The binder covers a largely hydrophobic surface of 1-acyl-sn-glycerol-3-phosphate acyltransferase from Bacillota: one face of the N-terminal helix, a nearby tryptophan and a loop from much later in the chain.

Target sequence: MLYKVIRQLFAWIFQIFYRWDVQGRENLPDEGAFLLCANHISWWDPPLMGAVTSRTVRFMAKEELFKIPVFGKILPKVNAFPVKRDSADRRAIKTALDTLKSGGVVGIFPEGTRSKTDDLLPPQAGVGLIAVKSEAPVVPAAIVGPYKLFRPIQVRIGKPMTFPQHYGTRVKAEHLEDTAQKIMEEIGRLRKV

The starting design is a 63-residue minibinder that meets this surface with its second and third helices: SDEEKERIAQSLEEMAENTGNPDVSLFLFVVAGIVRFETESLEQAREVARLGVEYARRYLANN

Backbone model:
């Protein structure tokens, strides 16, 4: 499969050029749907998170990135799907939910953009909704940077989280916010270990 | 200089287009991007290019 070859090539890139140090791979489910949630510090983050697991991970990417020649060649090959920044993005949420319903893996950066500081940004609206509606486990991961050539990039993968207190009921904004906040808190904890 | 780094990146992209192997092509294209946007010196750009080409040649020889 072309995805598996691309994943291996990125694993070589991170091994050769960024000396990746990955902890907690055993926490990634071998089968079944899950939502992989990480903080966001670089455009390298989606290929890094795709490379740490044998599972095919579908990431959201801003639609305009597909127009840039380098990213336009790479993003489709790593199974990314577009999201529009200026519209209600029901299509992107539906794609994520359909992927999880099919037993697939969706990658989300809850911050929605790259953080320029050591602090995490507040979570974006969709992550709580996807976690609650899919009922899929959420695997939190911390990317501890910066990416510097020939210096380690660290990834710390936490134990899967579930939110059964919010499953199976009418979705309320406060439940989605609680879910998103708990995911961000665990990412924050992992960054600091 | 930036002109010399750009020449290295273009050479990698030319190699990428001419390998006949789409996987190696993608890898070399990414290495060219690293040369352009991630290196802090010409020496570092040359080392990135050297390692990238070495990996690509070993991969082609074994596959």
């Amino acid at each position: 499969m072309l995805y598996k070859v691309i994943r291996q090539l990125f694993a070589w890139i991170f091994q050769i050029f960024y000396r990746w140090d990955v902890q907690g791979r055993e926490n990634l489910p071998d089968e079944g749907a899950f939502l992989l949630c990480a903080n966001h510090i670089s455009w390298w983050d989606p290929p890094l998170m795709g490379a740490v697991t044998s599972r095919t991970v579908r990431f959201m990417a801003k639609e305009e990135l597909f127009k840039i020649p380098v990213f336009g060649k790479i993003l489709p090959k790593v199974n990314a799907f577009p999201v529009k920044r200026d519209s209600a993005d029901r299509r992107a949420i539906k794609t994520a939910l359909d992927t999880l319903k099919s037993g697939g893996v969706v990658g989300i950066f809850p911050e929605g953009t790259r953080s320029k500081t050591d602090d995490l940004l507040p979570p974006q609206a969709g992550v709580g909704l996807i976690a609650v509606k899919s009922e899929a486990p959420v695997v939190p991961a911390a990317i501890v940077g910066p990416y510097k050539l020939f210096r380690p990039i660290q990834v710390r993968i936490g134990k899967p989280m579930t939110f059964p207190q919010h499953y199976g009921t009418r979705v309320k904004a406060e439940h989605l916010e609680d879910t998103a906040q708990k995911i961000m808190e665990e990412i924050g904890r992992l960054r600091k270990v | 200089s930036d002109e010399e780094k750009e020449r290295i990146a273009q050479s990698l992209e030319e190699m990428a287009e001419n390998t006949g192997n789409p996987d190696v092509s993608l890898f070399l294209f990414v290495v060219a991007g690293i040369v352009r946007f991630e290196t802090e010196s010409l020496e570092q750009a040359r080392e990135v290019a050297r390692l990238g080409v070495e990996y690509a040649r070993r991969y082609l020889a074994n596959n």

All structures and binding outcomes here are computed predictions, with no experimental measurements behind them. Each step modifies the baseline, meaning the best design so far.

## Step 1: Phe27Met and Glu38Val

On binder helix 2, Phe27 rests against the target's Leu9 and Ile13, and Glu38 against its Trp44. The thing to know about this pair is that it weakens the predicted interaction. No reliable pose emerges, so contacts cannot show which substitution is responsible. Neither is kept.

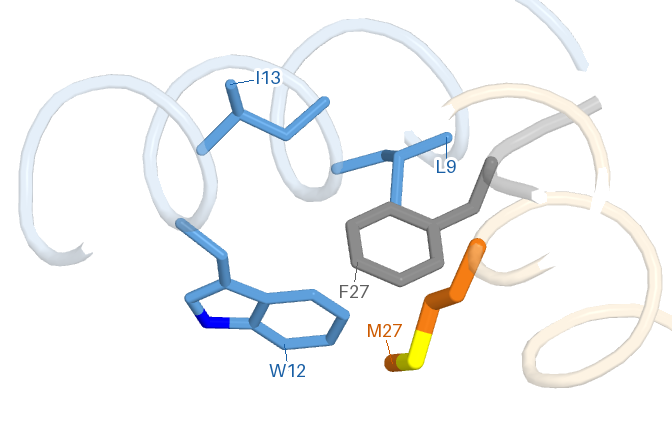
Phe27Met, with the old side chain in gray, the new one in orange and target Leu9, Trp12 and Ile13 in blue. In every panel, a dashed line is a polar contact in that particular model; some don't hold up in repeat predictions, and the text doesn't count them.

## Step 2: Val48Leu

Val48, on binder helix 3, sits among target Phe17, Leu149 and Phe150. The Val48Leu variant is predicted to associate far less readily than the baseline. Its placement is uncertain, but a plausible reading is that this space cannot take even one more carbon.

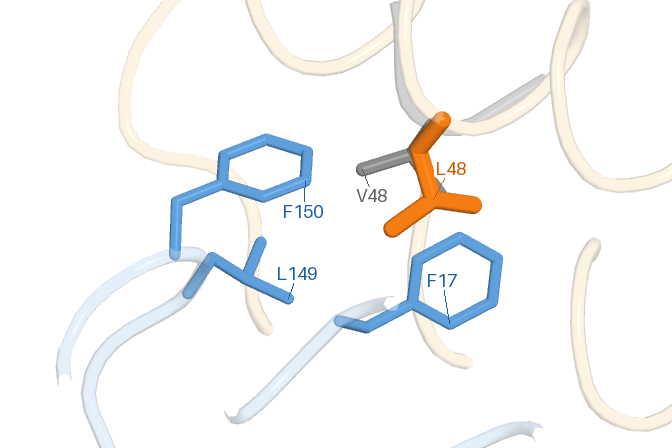
Val48Leu beside target Phe17, Leu149 and Phe150.

## Step 3: Glu38Trp

This time the binder's Glu38, which touches target Trp44, changes alone. If you make Glu38Trp, predicted binding drops sharply. There is no dependable pose to inspect, though the indole may simply be too bulky here.

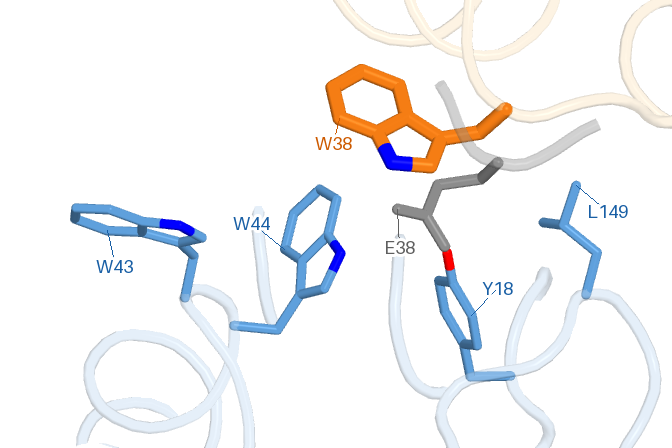
Glu38Trp near target Tyr18, Trp43, Trp44 and Leu149.

## Step 4: Tyr55Arg

Tyr55, on binder helix 3, lies against target Trp12 and Ile16 and hydrogen-bonds to that tryptophan. What is modeled here is Tyr55Arg, and it appears to enhance binding. Arginine keeps both packing partners without the hydrogen bond. Its long chain and positive charge may suit the aromatic face of Trp12, although the contacts alone do not explain the gain. This becomes the baseline.

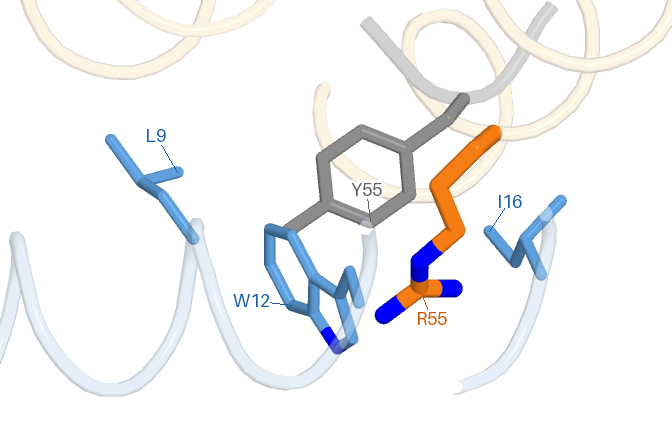
Tyr55Arg with target Leu9, Trp12 and Ile16.

## Step 5: Asp23Leu and Thr39Ala

Asp23, early in binder helix 2, touches target Val5, while Thr39, in a binder loop, touches target Leu149. Together these substitutions strengthen the predicted interaction, and both carry forward.

Leu23 spreads across target Val5, Gln8, Leu9 and Trp12, whereas Ala39 only grazes Leu149. Elsewhere, binder Phe27 gains target Phe17, binder Leu51 loses it, and binder Glu38 leaves target Trp44. Replacing a carboxylate with leucine against a greasy helix probably helps, but neither substitution is tested alone.

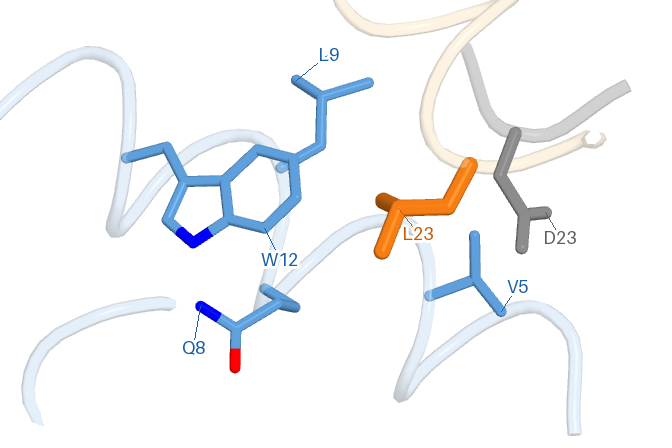
Asp23Leu alongside target Val5, Gln8, Leu9 and Trp12.

## Step 6: Leu23Val and Val48Phe

The binder's Leu23 covers target Val5, Gln8, Leu9 and Trp12, and its Val48 sits between target Phe17, Leu149 and Phe150. This variant is expected to associate much less readily than the baseline. It has no trustworthy pose. Crowding at position 48 would agree with step 2, and shortening residue 23 may add to the cost.

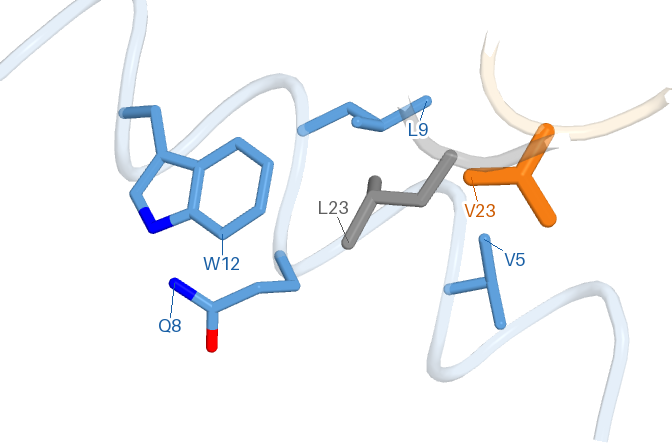
Leu23Val with target Val5, Gln8, Leu9 and Trp12.

## Step 7: Phe27Trp

The binder's Phe27 now contacts target Trp12, Ile13 and Phe17. If you make Phe27Trp, predicted binding stays about where it was. The larger ring also reaches target Leu9 and Ile16, but binder Leu23 loses target Val5 and Gln8, and binder Val30 loses target Leu9. Gains and losses may cancel, and the baseline keeps Phe27.

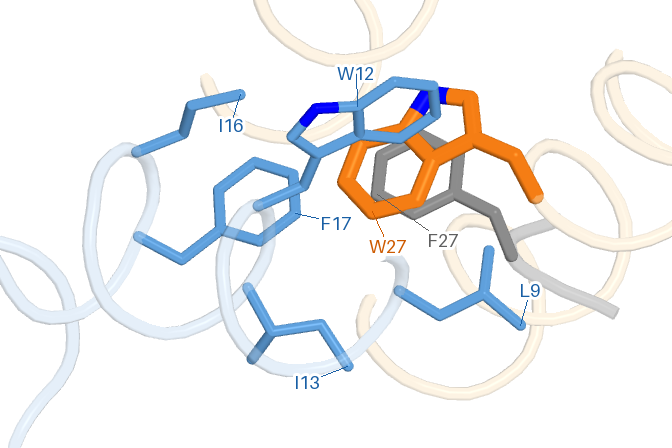
Phe27Trp among target Leu9, Trp12, Ile13, Ile16 and Phe17.

## Step 8: Glu40Gln and Gly52Trp

Glu40, in a binder loop, forms a salt bridge with target Lys148, and Gly52, on helix 3, just brushes target Phe17. Modeled together, the substitutions appear to impair binding severely. Gln40 holds no lasting contact, Trp52 still hardly reaches Phe17, and binder Leu23 loses target Gln8, Leu9 and Trp12. The missing charge pair, a shift forced by tryptophan's bulk, or both could be responsible.

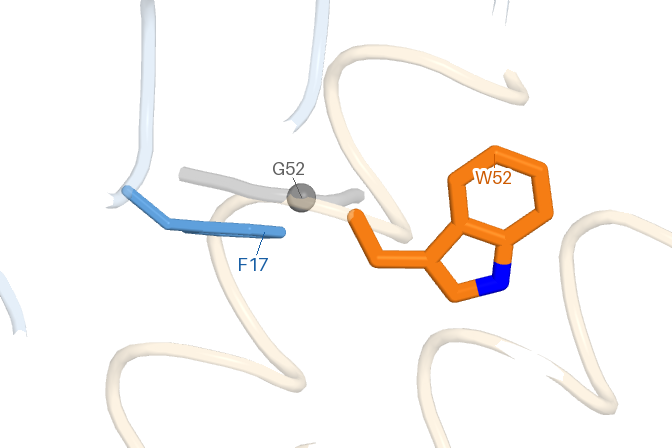
Gly52Trp near target Phe17.

## Step 9: Tyr59Leu

Tyr59, on binder helix 3, leans on target Trp12. The point about Tyr59Leu is that it weakens the computed interaction. Leucine still touches Trp12, and binder Leu51 gains target Phe17, but binder Leu23, Phe27 and Val30 lose target Gln8, Phe17 and Leu9, respectively. The tyrosine ring may help seat the whole binder, and it stays.

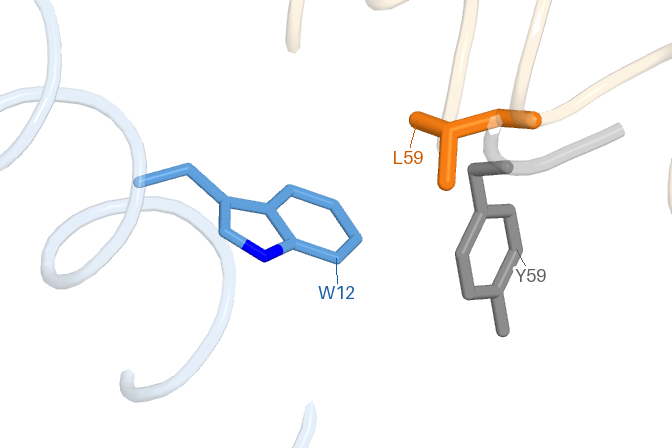
Tyr59Leu beside target Trp12.

## Step 10: Phe27Glu and Val48Tyr

The binder's Phe27 meets target Trp12, Ile13 and Phe17, and its Val48 meets target Phe17, Leu149 and Phe150. The resulting variant is predicted to associate far less readily than the baseline. No convincing pose is found. A charge on a nonpolar patch and a large ring in a tight space could each be costly.

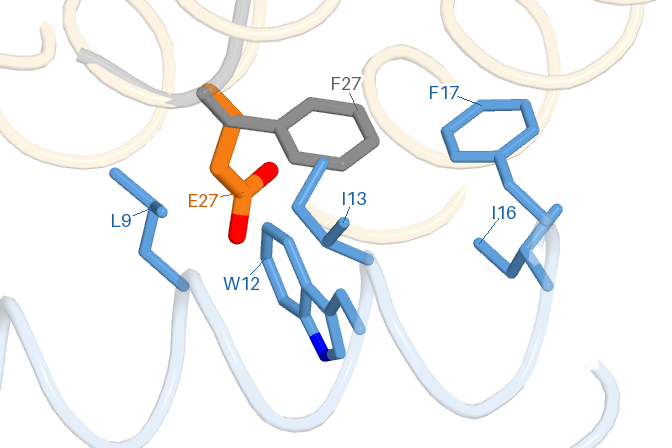
Phe27Glu, laid onto the earlier design's pose, with target Leu9, Trp12, Ile13, Ile16 and Phe17.

## Step 11: Glu38Gln and Leu51Phe

In this baseline, binder Glu38 hydrogen-bonds to target Tyr18 and touches Leu149, while Leu51, on binder helix 3, contacts target Ile16 and Phe150. If you make both substitutions, predicted binding goes down. The new side chains keep the same partners, hydrogen bond included, so the contacts leave the decline unexplained.

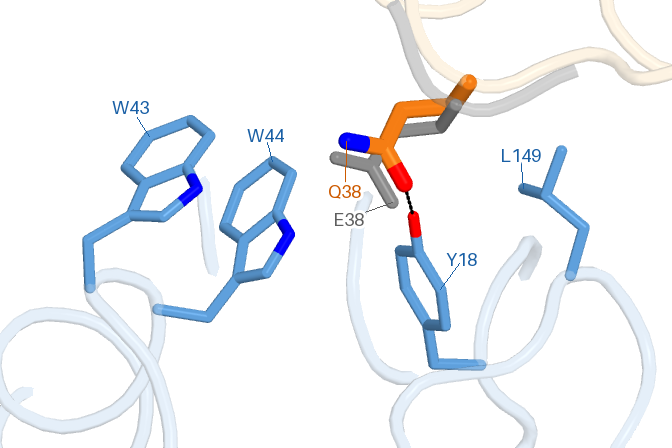
Glu38Gln near target Tyr18, Trp43, Trp44 and Leu149.

## Step 12: Arg7Lys

Arg7 sits on binder helix 1, without any persistent target contact. What is modeled is Arg7Lys, and it appears to leave binding essentially unaffected. Lysine likewise stays off the target and preserves the charge, which probably accounts for the result. The baseline retains Arg7.

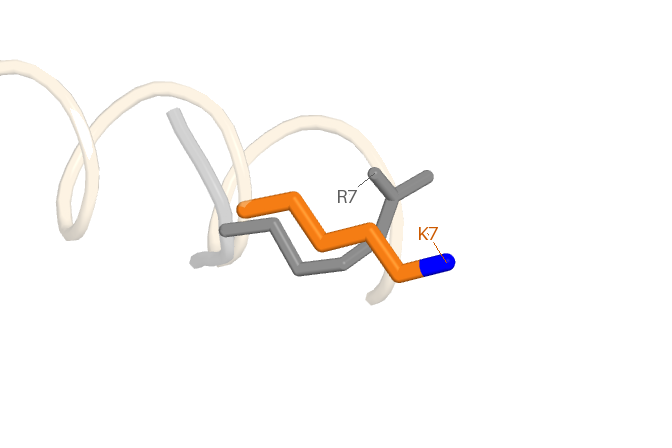
Arg7Lys, with no target residue close enough to draw.

## Step 13: Ile34Thr and Arg55Ile

Ile34, on binder helix 2, touches target Ile13, Phe17, Trp44 and Leu149, and binder Arg55 lies on target Trp12 and Ile16. This pair greatly weakens the predicted interaction. The binder cannot be placed with confidence. Threonine's hydroxyl may be unwelcome in such a hydrophobic spot, and isoleucine may lack arginine's reach.

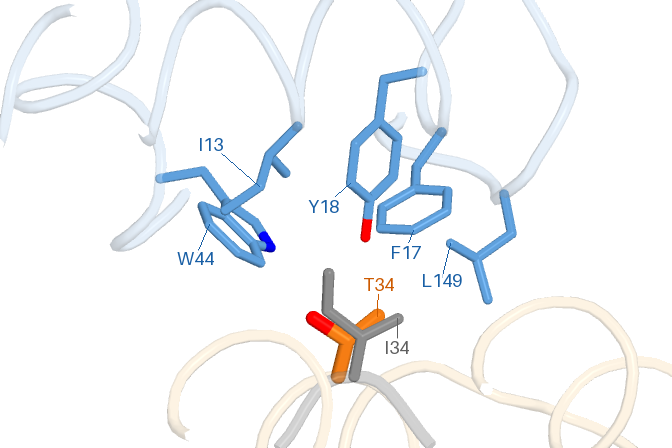
Ile34Thr among target Ile13, Phe17, Tyr18, Trp44 and Leu149.

## Step 14: Asn21Asp and Arg55Pro

Asn21, in a binder loop, has no regular target partner, while binder Arg55 contacts target Trp12 and Ile16. This variant is computed to associate much less readily than the baseline.

Asp21 remains unengaged, and Pro55 merely skims Ile16. Binder Leu51 gains target Phe17, but binder Leu23, Val30 and Ile34 lose target Gln8, Leu9 and Ile13, respectively. Proline lacks the backbone NH that a helix needs and may distort helix 3, though its effect is not isolated.

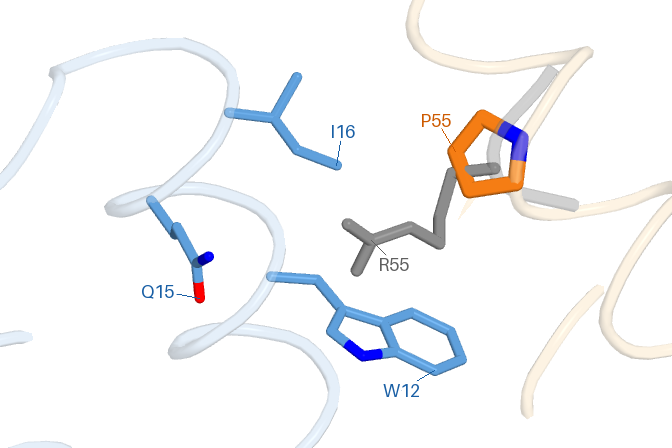
Arg55Pro with target Trp12, Gln15 and Ile16.

## Step 15: Pro22Leu and Val31Ser

On binder helix 2, Pro22 makes no consistent target contact and Val31 touches target Phe17. If you make these substitutions, predicted binding goes up, and both join the baseline.

Leu22 reaches target Val5, and Ser31 still meets Phe17. Binder Phe27 gains target Ile16 and binder Gln44 gains target Phe150, while binder Ile34 loses target Ile13. Leucine may extend the hydrophobic face, or the smaller serine may let the helices settle differently; this step cannot separate the two.

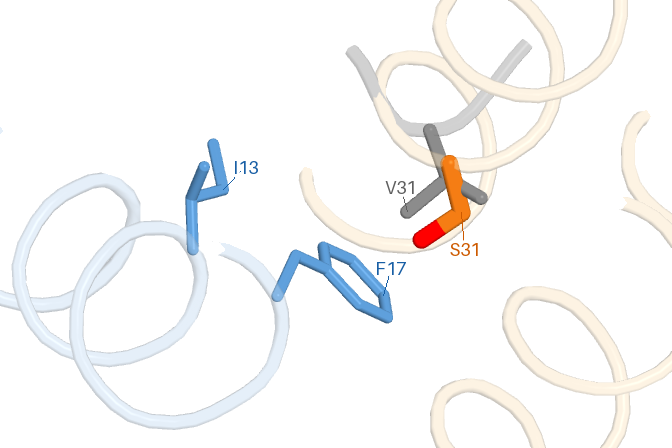
Val31Ser beside target Ile13 and Phe17.

## Step 16: Ala39Ser and Val48Phe

The binder's Ala39 grazes target Leu149, and its Val48 nestles among target Phe17, Leu149 and Phe150. As modeled, the pair appears to impair binding heavily. Both positions keep their partners, but binder Ser31 loses Phe17 and binder Gln44 loses Leu149. Phenylalanine may prop the surfaces apart, consistent with the other enlargements at position 48.

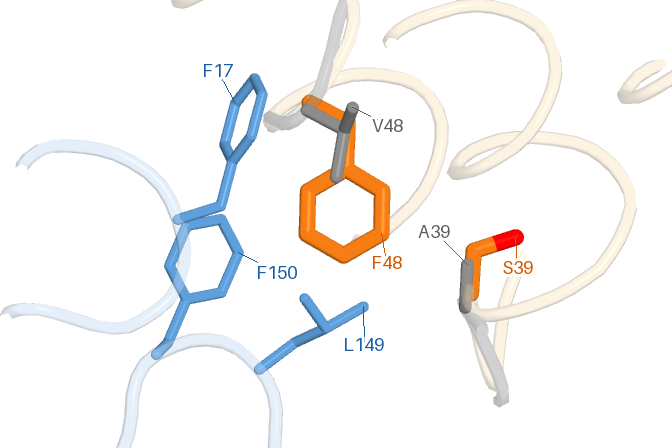
Val48Phe and Ala39Ser with target Phe17, Leu149 and Phe150.

## What this target wants

The best design comes from step 15 and is predicted to bind far better than the start. It carries Pro22Leu, Asp23Leu, Val31Ser, Thr39Ala and Tyr55Arg.

Final sequence: SDEEKERIAQSLEEMAENTGNLLVSLFLFVSAGIVRFEAESLEQAREVARLGVERARRYLANN

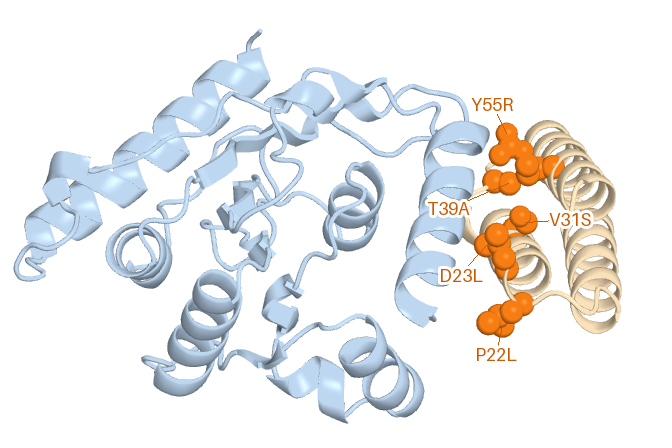
The whole final complex, with the target pale blue, the binder pale orange and side chains that differ from the start as orange spheres.

The predictions favor a hydrophobic strip along the target's first helix. Binder Leu22, Leu23, Leu26 and Val30 cover the region of target Val5, Leu9 and Ile13, with an aromatic ring at position 27, where phenylalanine and tryptophan do about equally well. Around target Trp12, they prefer arginine to tyrosine at binder position 55, and tyrosine to leucine at 59.

Where target Phe17 meets Leu149 and Phe150, they favor a compact valine at binder position 48, flanked by the aliphatic Ile34 and Leu51. At the rim, the favored design retains Glu38, which hydrogen-bonds to target Tyr18, and Glu40, which can pair with target Lys148. The evidence for positions 22, 23, 34, 40 and 51 comes only from paired substitutions, and 26 and 30 are never varied.

The clearest things to avoid are a larger residue at 48 and tryptophan at 38. With less certainty, the predictions also disfavor a charge at 27, a polar residue at 34, bulk at 52 and proline at 55.